# Side-chain changes in a minibinder against GDP-mannose pyrophosphatase

The starting design is a 68-residue, three-helix minibinder modelled against a helix of GDP-mannose pyrophosphatase and the loops beside it.

Target sequence: MKWKILSSTYLFKDLWFKVRRDTCEAPNGHIVDPYYVYEFPTWVTAVAITKEGKVIMERQYRHALGEVGMEIPGGCVDDTDPDLETAIRRELLEETGYSFQQLQYLGRTSANPSTNNNLMHMFLATGGEKNAEQKLDDNEDIEVELISLEELKQLIRDNAIVQSMHVTCILYALRKLGQLDSL

Starting binder sequence: MTELERVGMEFVEEMHEKWSNKRLRMEVQRKIYAGLAELGYEGQAKKDGFVEFYATIFKEIAKIDAAN

Structure prediction before any mutation:
Amino acid sequence: MKWKILSSTYLFKDLWFKVRRDTCEAPNGHIVDPYYVYEFPTWVTAVAITKEGKVIMERQYRHALGEVGMEIPGGCVDDTDPDLETAIRRELLEETGYSFQQLQYLGRTSANPSTNNNLMHMFLATGGEKNAEQKLDDNEDIEVELISLEELKQLIRDNAIVQSMHVTCILYALRKLGQLDSL
Amino acid sequence: MTELERVGMEFVEEMHEKWSNKRLRMEVQRKIYAGLAELGYEGQAKKDGFVEFYATIFKEIAKIDAAN
Repeated sequence: MKWKILSSTYLFKDLWFKVRRDTCEAPNGHIVDPYYVYEFPTWVTAVAITKEGKVIMERQYRHALGEVGMEIPGGCVDDTDPDLETAIRRELLEETGYSFQQLQYLGRTSANPSTNNNLMHMFLATGGEKNAEQKLDDNEDIEVELISLEELKQLIRDNAIVQSMHVTCILYALRKLGQLDSL
Repeated sequence: MTELERVGMEFVEEMHEKWSNKRLRMEVQRKIYAGLAELGYEGQAKKDGFVEFYATIFKEIAKIDAAN
């Protein structure tokens, strides 16, 4: 049931934004045109827990929504990252200043498989110890906030986290921790 | 100072200078991986070494920023 790409043209192809228009042929000969694909790098995110049992959260302005949101740490996999675990450990260190003793893979999810060609890979990081101050890109203004696991569950109950892939990661992390039933 | 910590210290000034440009800091990351390879680290040991070096670099950058 896989389609064949007959032609593809980039509408945007710059550092921040890649969008292509495809003309496709389905196996039954039906032509799909246009089909727009947003190209993004692979993403990683984590529920990150310190050795004291606190969950590391971030507040960040998201211009597309025009709001400051509550989020879990994460970012893009770089070309220099040899694997997903190194990518998430690097991102956690950069954004929060913490290094983690243990890392568990929770799975993958898509922001929107109809338009996005990438996946978000989700992790549970535990045993976090602060090793440095955060070091952010010039375009980032991230405030780190440590909350209890119970406060994290309350944020979910209150629908306070609007980033769907972060909610997904949190739910999988809570299940791994044996904490989903008390949500 | 461990051998891994010493290698990380060599990149502190360069990373501090280049941090604001993602392409340039990735070049420094490549140099760290190359340095680990020169020391004989391979596979998982090289990945673990990278995370340790990166953490060391950030500790030293934080000290520089605090002193200024």

The binder's second helix follows the target loop from Asp78 to Pro82. Its third helix crosses the target helix bearing Arg89, Arg90, Leu93 and Glu94, then reaches another target loop, Asn131 to Asp138, which binder Trp19 also meets. Salt bridges join binder Lys22, Arg25, Lys47 and Asp65 to target Asp78, Asp137, Asp83 and Lys135, respectively. All structures and binding effects here are computed, not measured, and may be mistaken.

## 1. Q29Y

Gln29, in the binder's second helix, hydrogen-bonds to target Thr80. With tyrosine in its place, predicted affinity is far lower. No reliable binding arrangement emerges, perhaps because the rigid ring cannot fit where the slender amide reaches Thr80.

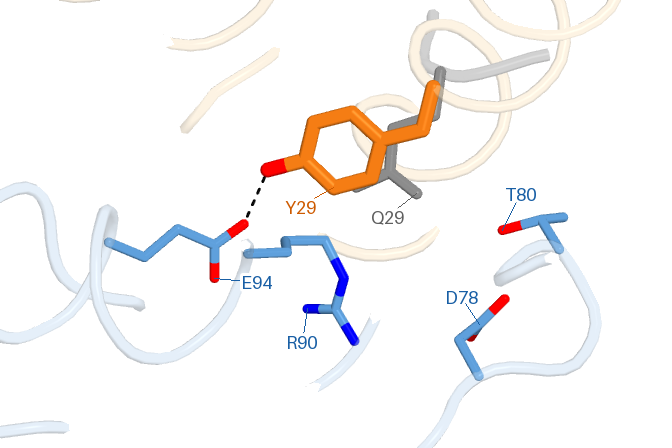
Q29Y, with the old side chain gray, the new one orange, and target Asp78, Thr80, Arg90 and Glu94 blue. Dashes in these pictures mark polar contacts in a single prediction; the discussion ignores those that don't recur across predictions.

## 2. F58L

Phe58, in the binder's third helix, rests against target Leu93, Glu94, Ala132 and Lys135. Leucine is computed to be favorable, and this variant becomes the best design so far. Leu58 keeps these partners except Glu94, while binder Ser20 gains hydrogen bonds to target Asp138 and binder Tyr54 leaves Leu93. A smaller hydrophobic side chain may let the neighboring target loop settle more comfortably.

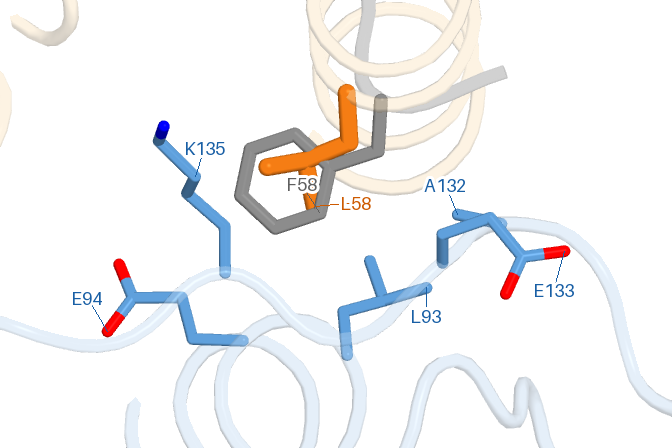
F58L among target Leu93, Glu94, Ala132, Glu133 and Lys135.

## 3. I61Y

One turn along, binder Ile61 lies against target Lys135. Tyrosine gives lower predicted affinity. It keeps the packing and adds a hydrogen bond to Lys135, and binder Lys22 no longer sits near the like charge of target Arg90, so the contacts do not explain the decline.

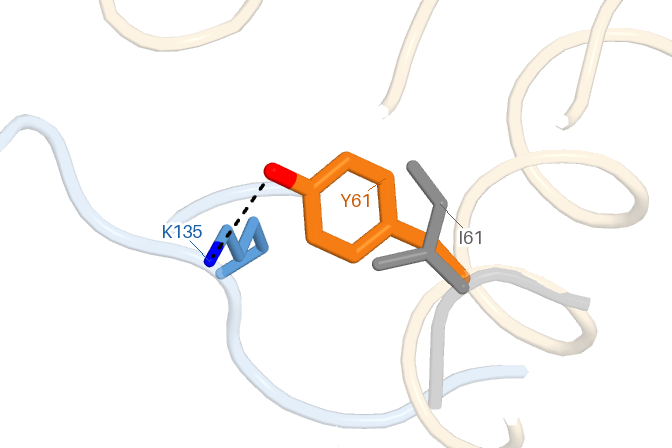
I61Y beside target Lys135.

## 4. L58P

Proline replaces binder Leu58, which touches target Leu93, Ala132 and Lys135. The change is computed to be strongly unfavorable. The binder cannot be placed with confidence, probably because proline, lacking a backbone amide hydrogen, disrupts the third helix.

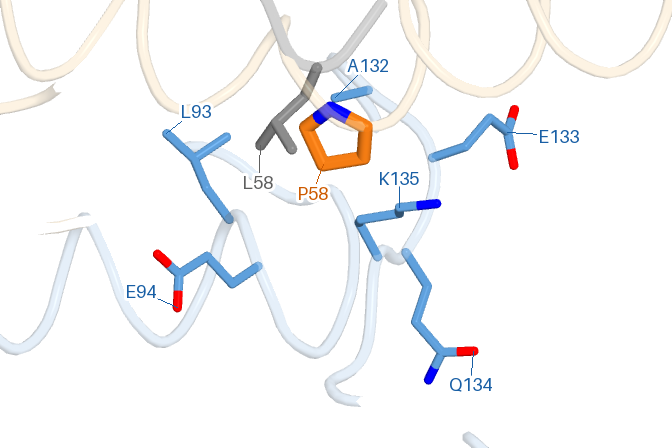
L58P laid onto the earlier design's pose, near target Leu93, Ala132 and Lys135.

## 5. L58S

The same binder leucine, between target Leu93, Ala132 and Lys135, becomes serine. Predicted affinity is much lower. Ser58 reaches only Leu93, and binder Ser20 loses part of its hold on target Asp138, although binder Arg25 gains a salt bridge to target Glu94. A small polar group likely leaves this site underfilled.

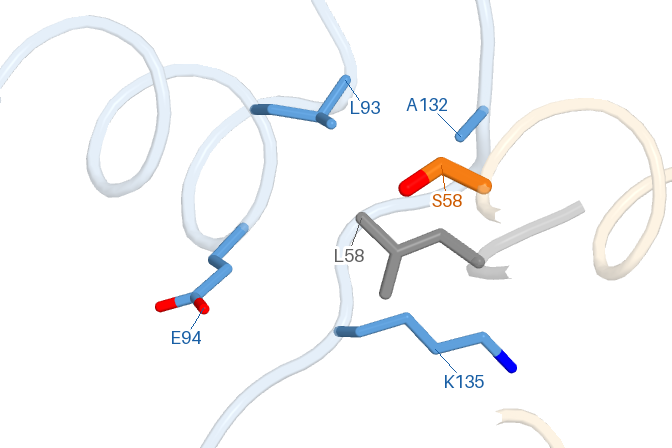
L58S with target Leu93, Glu94, Ala132 and Lys135.

## 6. W19Y

Trp19, in the binder's first helix, contacts target Glu94, Lys135 and Leu136 and hydrogen-bonds to the Lys135 backbone. The tyrosine variant has far lower predicted affinity. Its placement is uncertain, suggesting that a phenol cannot reproduce the indole's broad surface and hydrogen-bond geometry.

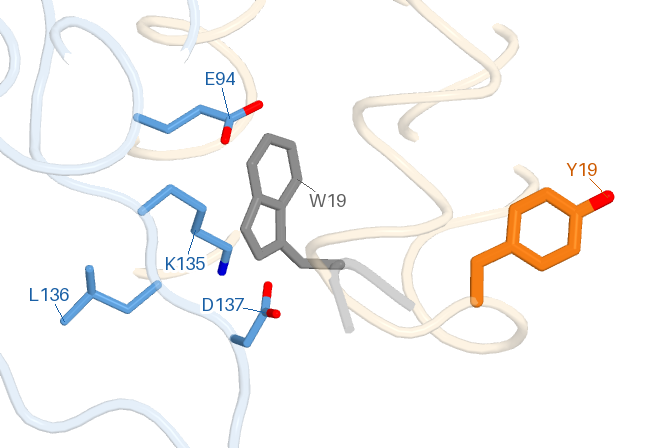
W19Y superimposed on the earlier design's pose, with target Glu94, Lys135, Leu136 and Asp137.

## 7. S20P/A66S

Binder Ser20, in a loop, touches and hydrogen-bonds to target Asp138, whereas Ala66, in the binder's third helix, has no lasting target contact. Together the changes are computed to be highly unfavorable, and no well-defined complex results. Proline removes the hydroxyl and restricts the loop, a plausible cause, but its effect cannot be separated from that of A66S.

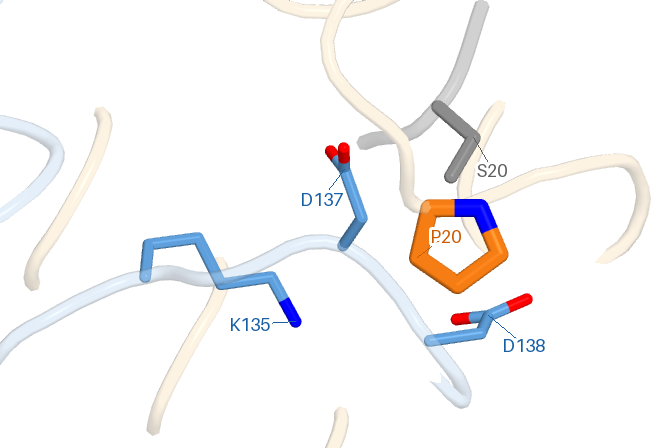
S20P near target Lys135, Asp137 and Asp138.

## 8. V51L

Val51, in the binder's third helix, leans on target Arg89. Predicted affinity is higher with leucine, which is carried forward alongside F58L. Leu51 reaches both Arg89 and Arg90, probably because its extra length covers more of their aliphatic stems. Elsewhere, the hydrogen bond from binder Trp19 moves to the backbone of target Leu136, and binder Ser20 loses its bond to the backbone of target Asp138.

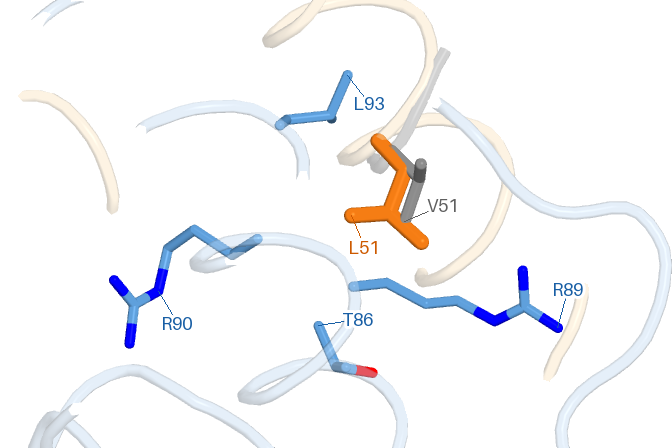
V51L facing target Thr86, Arg89, Arg90 and Leu93.

## 9. F53S/K59R

In the binder's third helix, Phe53 makes no persistent target contact, while Lys59 lies against target Asn131 and Ala132. The pair is computed to be strongly favorable, and both changes enter the best design so far. Arg59 retains the packing and hydrogen-bonds to the side chain and backbone of Asn131, and binder Leu58 now touches target Glu94. Ser53 stays off the interface. Arginine's guanidinium group, a versatile hydrogen-bond donor, may explain the gain, although neither change is tested alone.

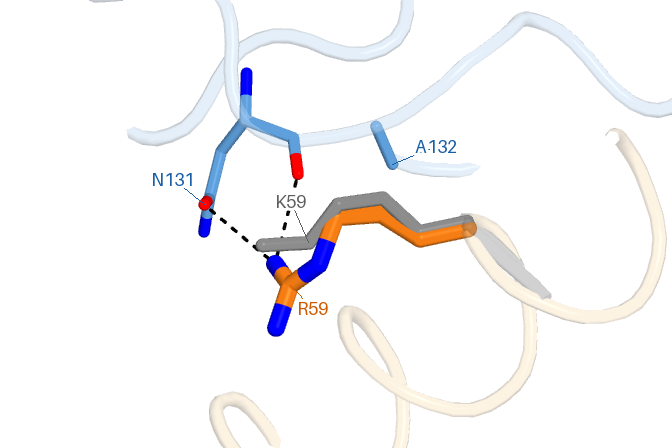
K59R beside target Asn131 and Ala132.

## 10. Q29E/R59S

Binder Gln29 hydrogen-bonds to target Thr80, and binder Arg59 to target Asn131. Changing both leaves predicted affinity far lower, with no dependable model of the complex. Glutamate may be repelled by nearby target Asp78 and Glu94, and serine is probably too short to reach Asn131; either or both could be responsible.

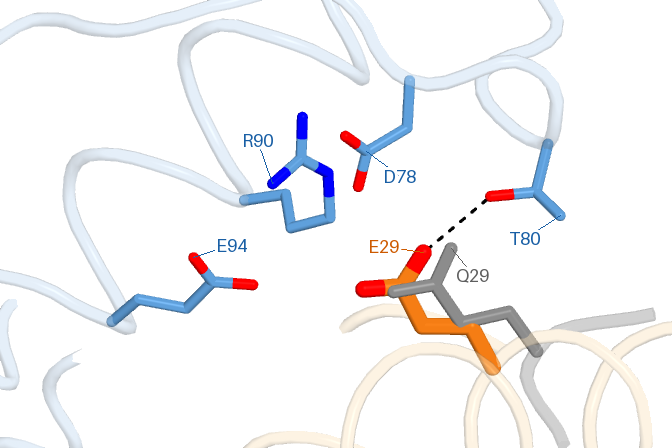
Q29E with target Asp78, Thr80, Arg90 and Glu94.

## 11. A55I

Ala55, midway along the binder's third helix, sets its methyl group against target Leu93. Isoleucine is computed to be very unfavorable. The binder finds no convincing position, as might be expected if a bulky, branched side chain holds closely packed helices apart.

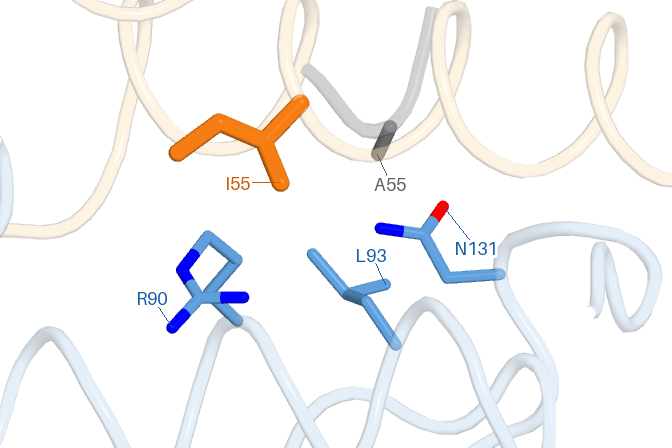
A55I laid onto the earlier design's pose, with target Arg90, Leu93 and Asn131.

## 12. W19N/R59F

Binder Trp19 rests on target Glu94 and Lys135 and bonds to the Leu136 backbone, while binder Arg59 engages target Asn131 and Ala132. Predicted affinity is much lower after the double change, and the binding mode is unresolved. Asparagine lacks the indole's surface and phenylalanine lacks arginine's hydrogen-bond donors, so both may contribute.

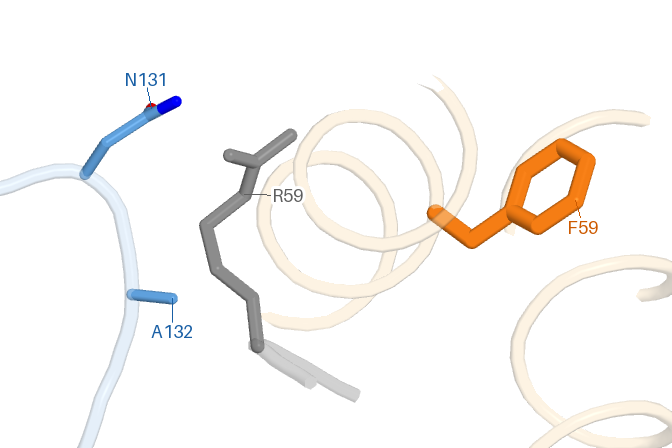
R59F overlaid on the earlier design's pose, beside target Asn131 and Ala132.

## 13. F50I

Phe50, in the binder's third helix, only grazes target Thr86 and Arg90. Its replacement by isoleucine is computed to be strongly unfavorable. The binder shifts, Ile50 holds no stable target contact, and binder Leu58 parts from target Glu94. The ring's slight contacts hardly explain so large an effect; it may instead support the binder's fold or orientation.

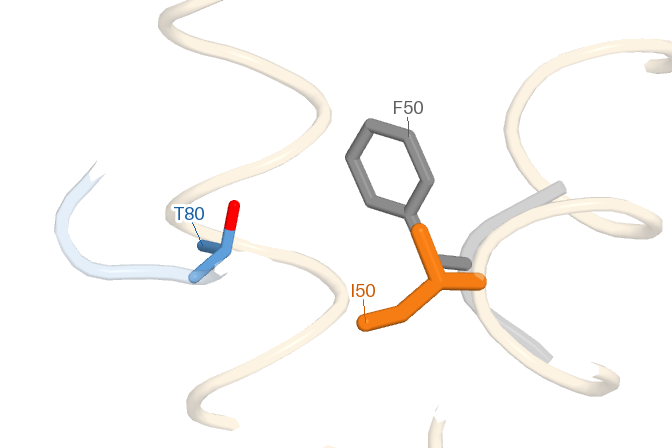
F50I with the old binder laid onto the new pose, near target Thr80.

## 14. R25F

From the binder's second helix, Arg25 forms a salt bridge with target Asp137. Phenylalanine yields far lower predicted affinity. The ring settles on target Lys135 and binder Asn21 gains contacts along target Leu136 to Asp138, but binder Trp19 loses its packing and hydrogen bond. Losing both the charge pair and the tryptophan's interactions probably outweighs these additions.

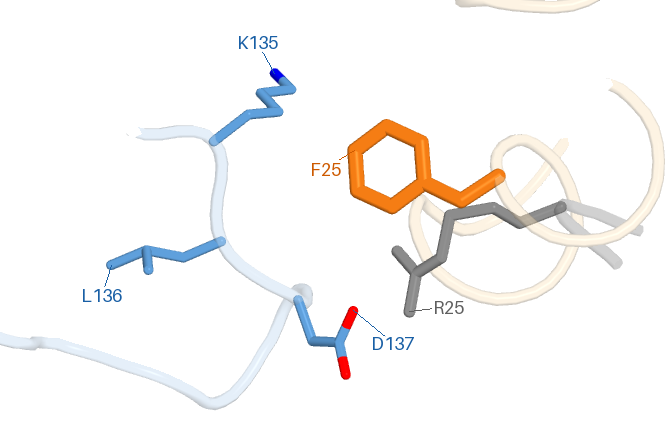
R25F near target Lys135, Leu136 and Asp137.

## 15. W19T

Threonine replaces binder Trp19, which lies on target Glu94 and Lys135 and bonds to the Leu136 backbone. This change is computed to be highly unfavorable. Thr19 touches and hydrogen-bonds to Lys135 alone, and binder Leu58 loses Glu94. New links from binder Ser20 to target Asp138 and binder Lys22 to target Glu91 apparently cannot compensate for the missing indole.

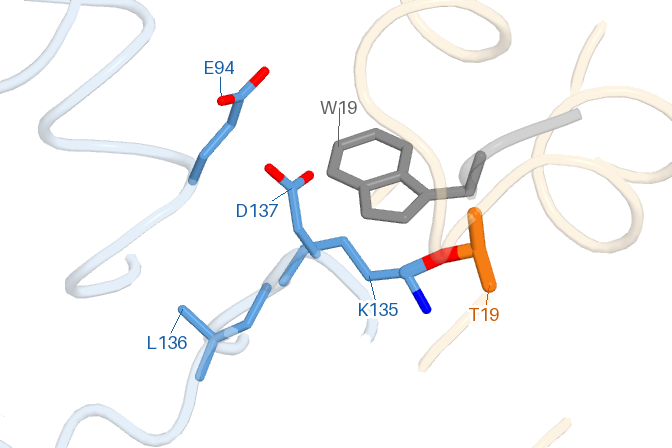
W19T among target Glu94, Lys135, Leu136 and Asp137.

## The resulting design and the target's preferences

The best design overall is variant 9, which carries V51L/F53S/F58L/K59R. Its interface is modelled with confidence, and its predicted affinity is far higher than that of the starting design.

Final binder sequence: MTELERVGMEFVEEMHEKWSNKRLRMEVQRKIYAGLAELGYEGQAKKDGFLESYATILREIAKIDAAN

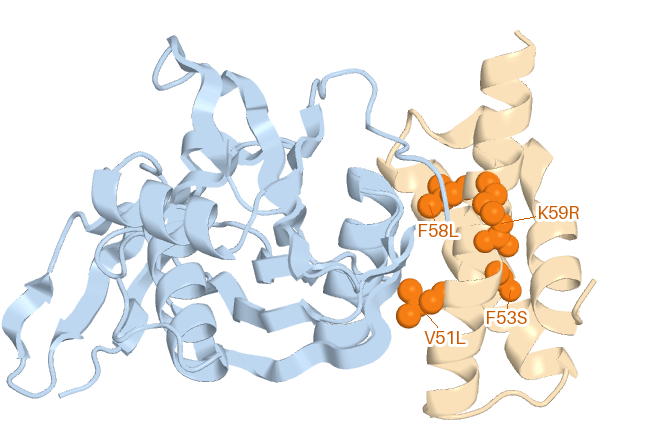
The final complex, with the target pale blue, the binder pale orange, and side chains that differ from the start as orange spheres.

Against the target helix, the predictions favor nonpolar binder side chains of closely matched size: leucine at 51 across target Arg89 and Arg90, alanine at 55 against target Leu93, and leucine at 58 between Leu93 and the adjacent loop. They also favor keeping binder Phe50, despite its minimal contact.

At the target loops, the predictions favor specific polar partners on the binder: Trp19 for packing and a bond to the Leu136 backbone, Arg25 for Asp137, and Gln29 for Thr80. Binder Arg59 appears to suit target Asn131, though its predicted benefit is seen only together with Ser53.

The computed outcomes argue against added bulk at binder positions 29, 55 and 61, serine or proline at 58, smaller substitutes for Trp19, and exchanging the charge at 25 for an aromatic ring. An added hydrogen bond does not by itself ensure higher predicted affinity; each side chain apparently must also fit its space and preserve the interactions around it.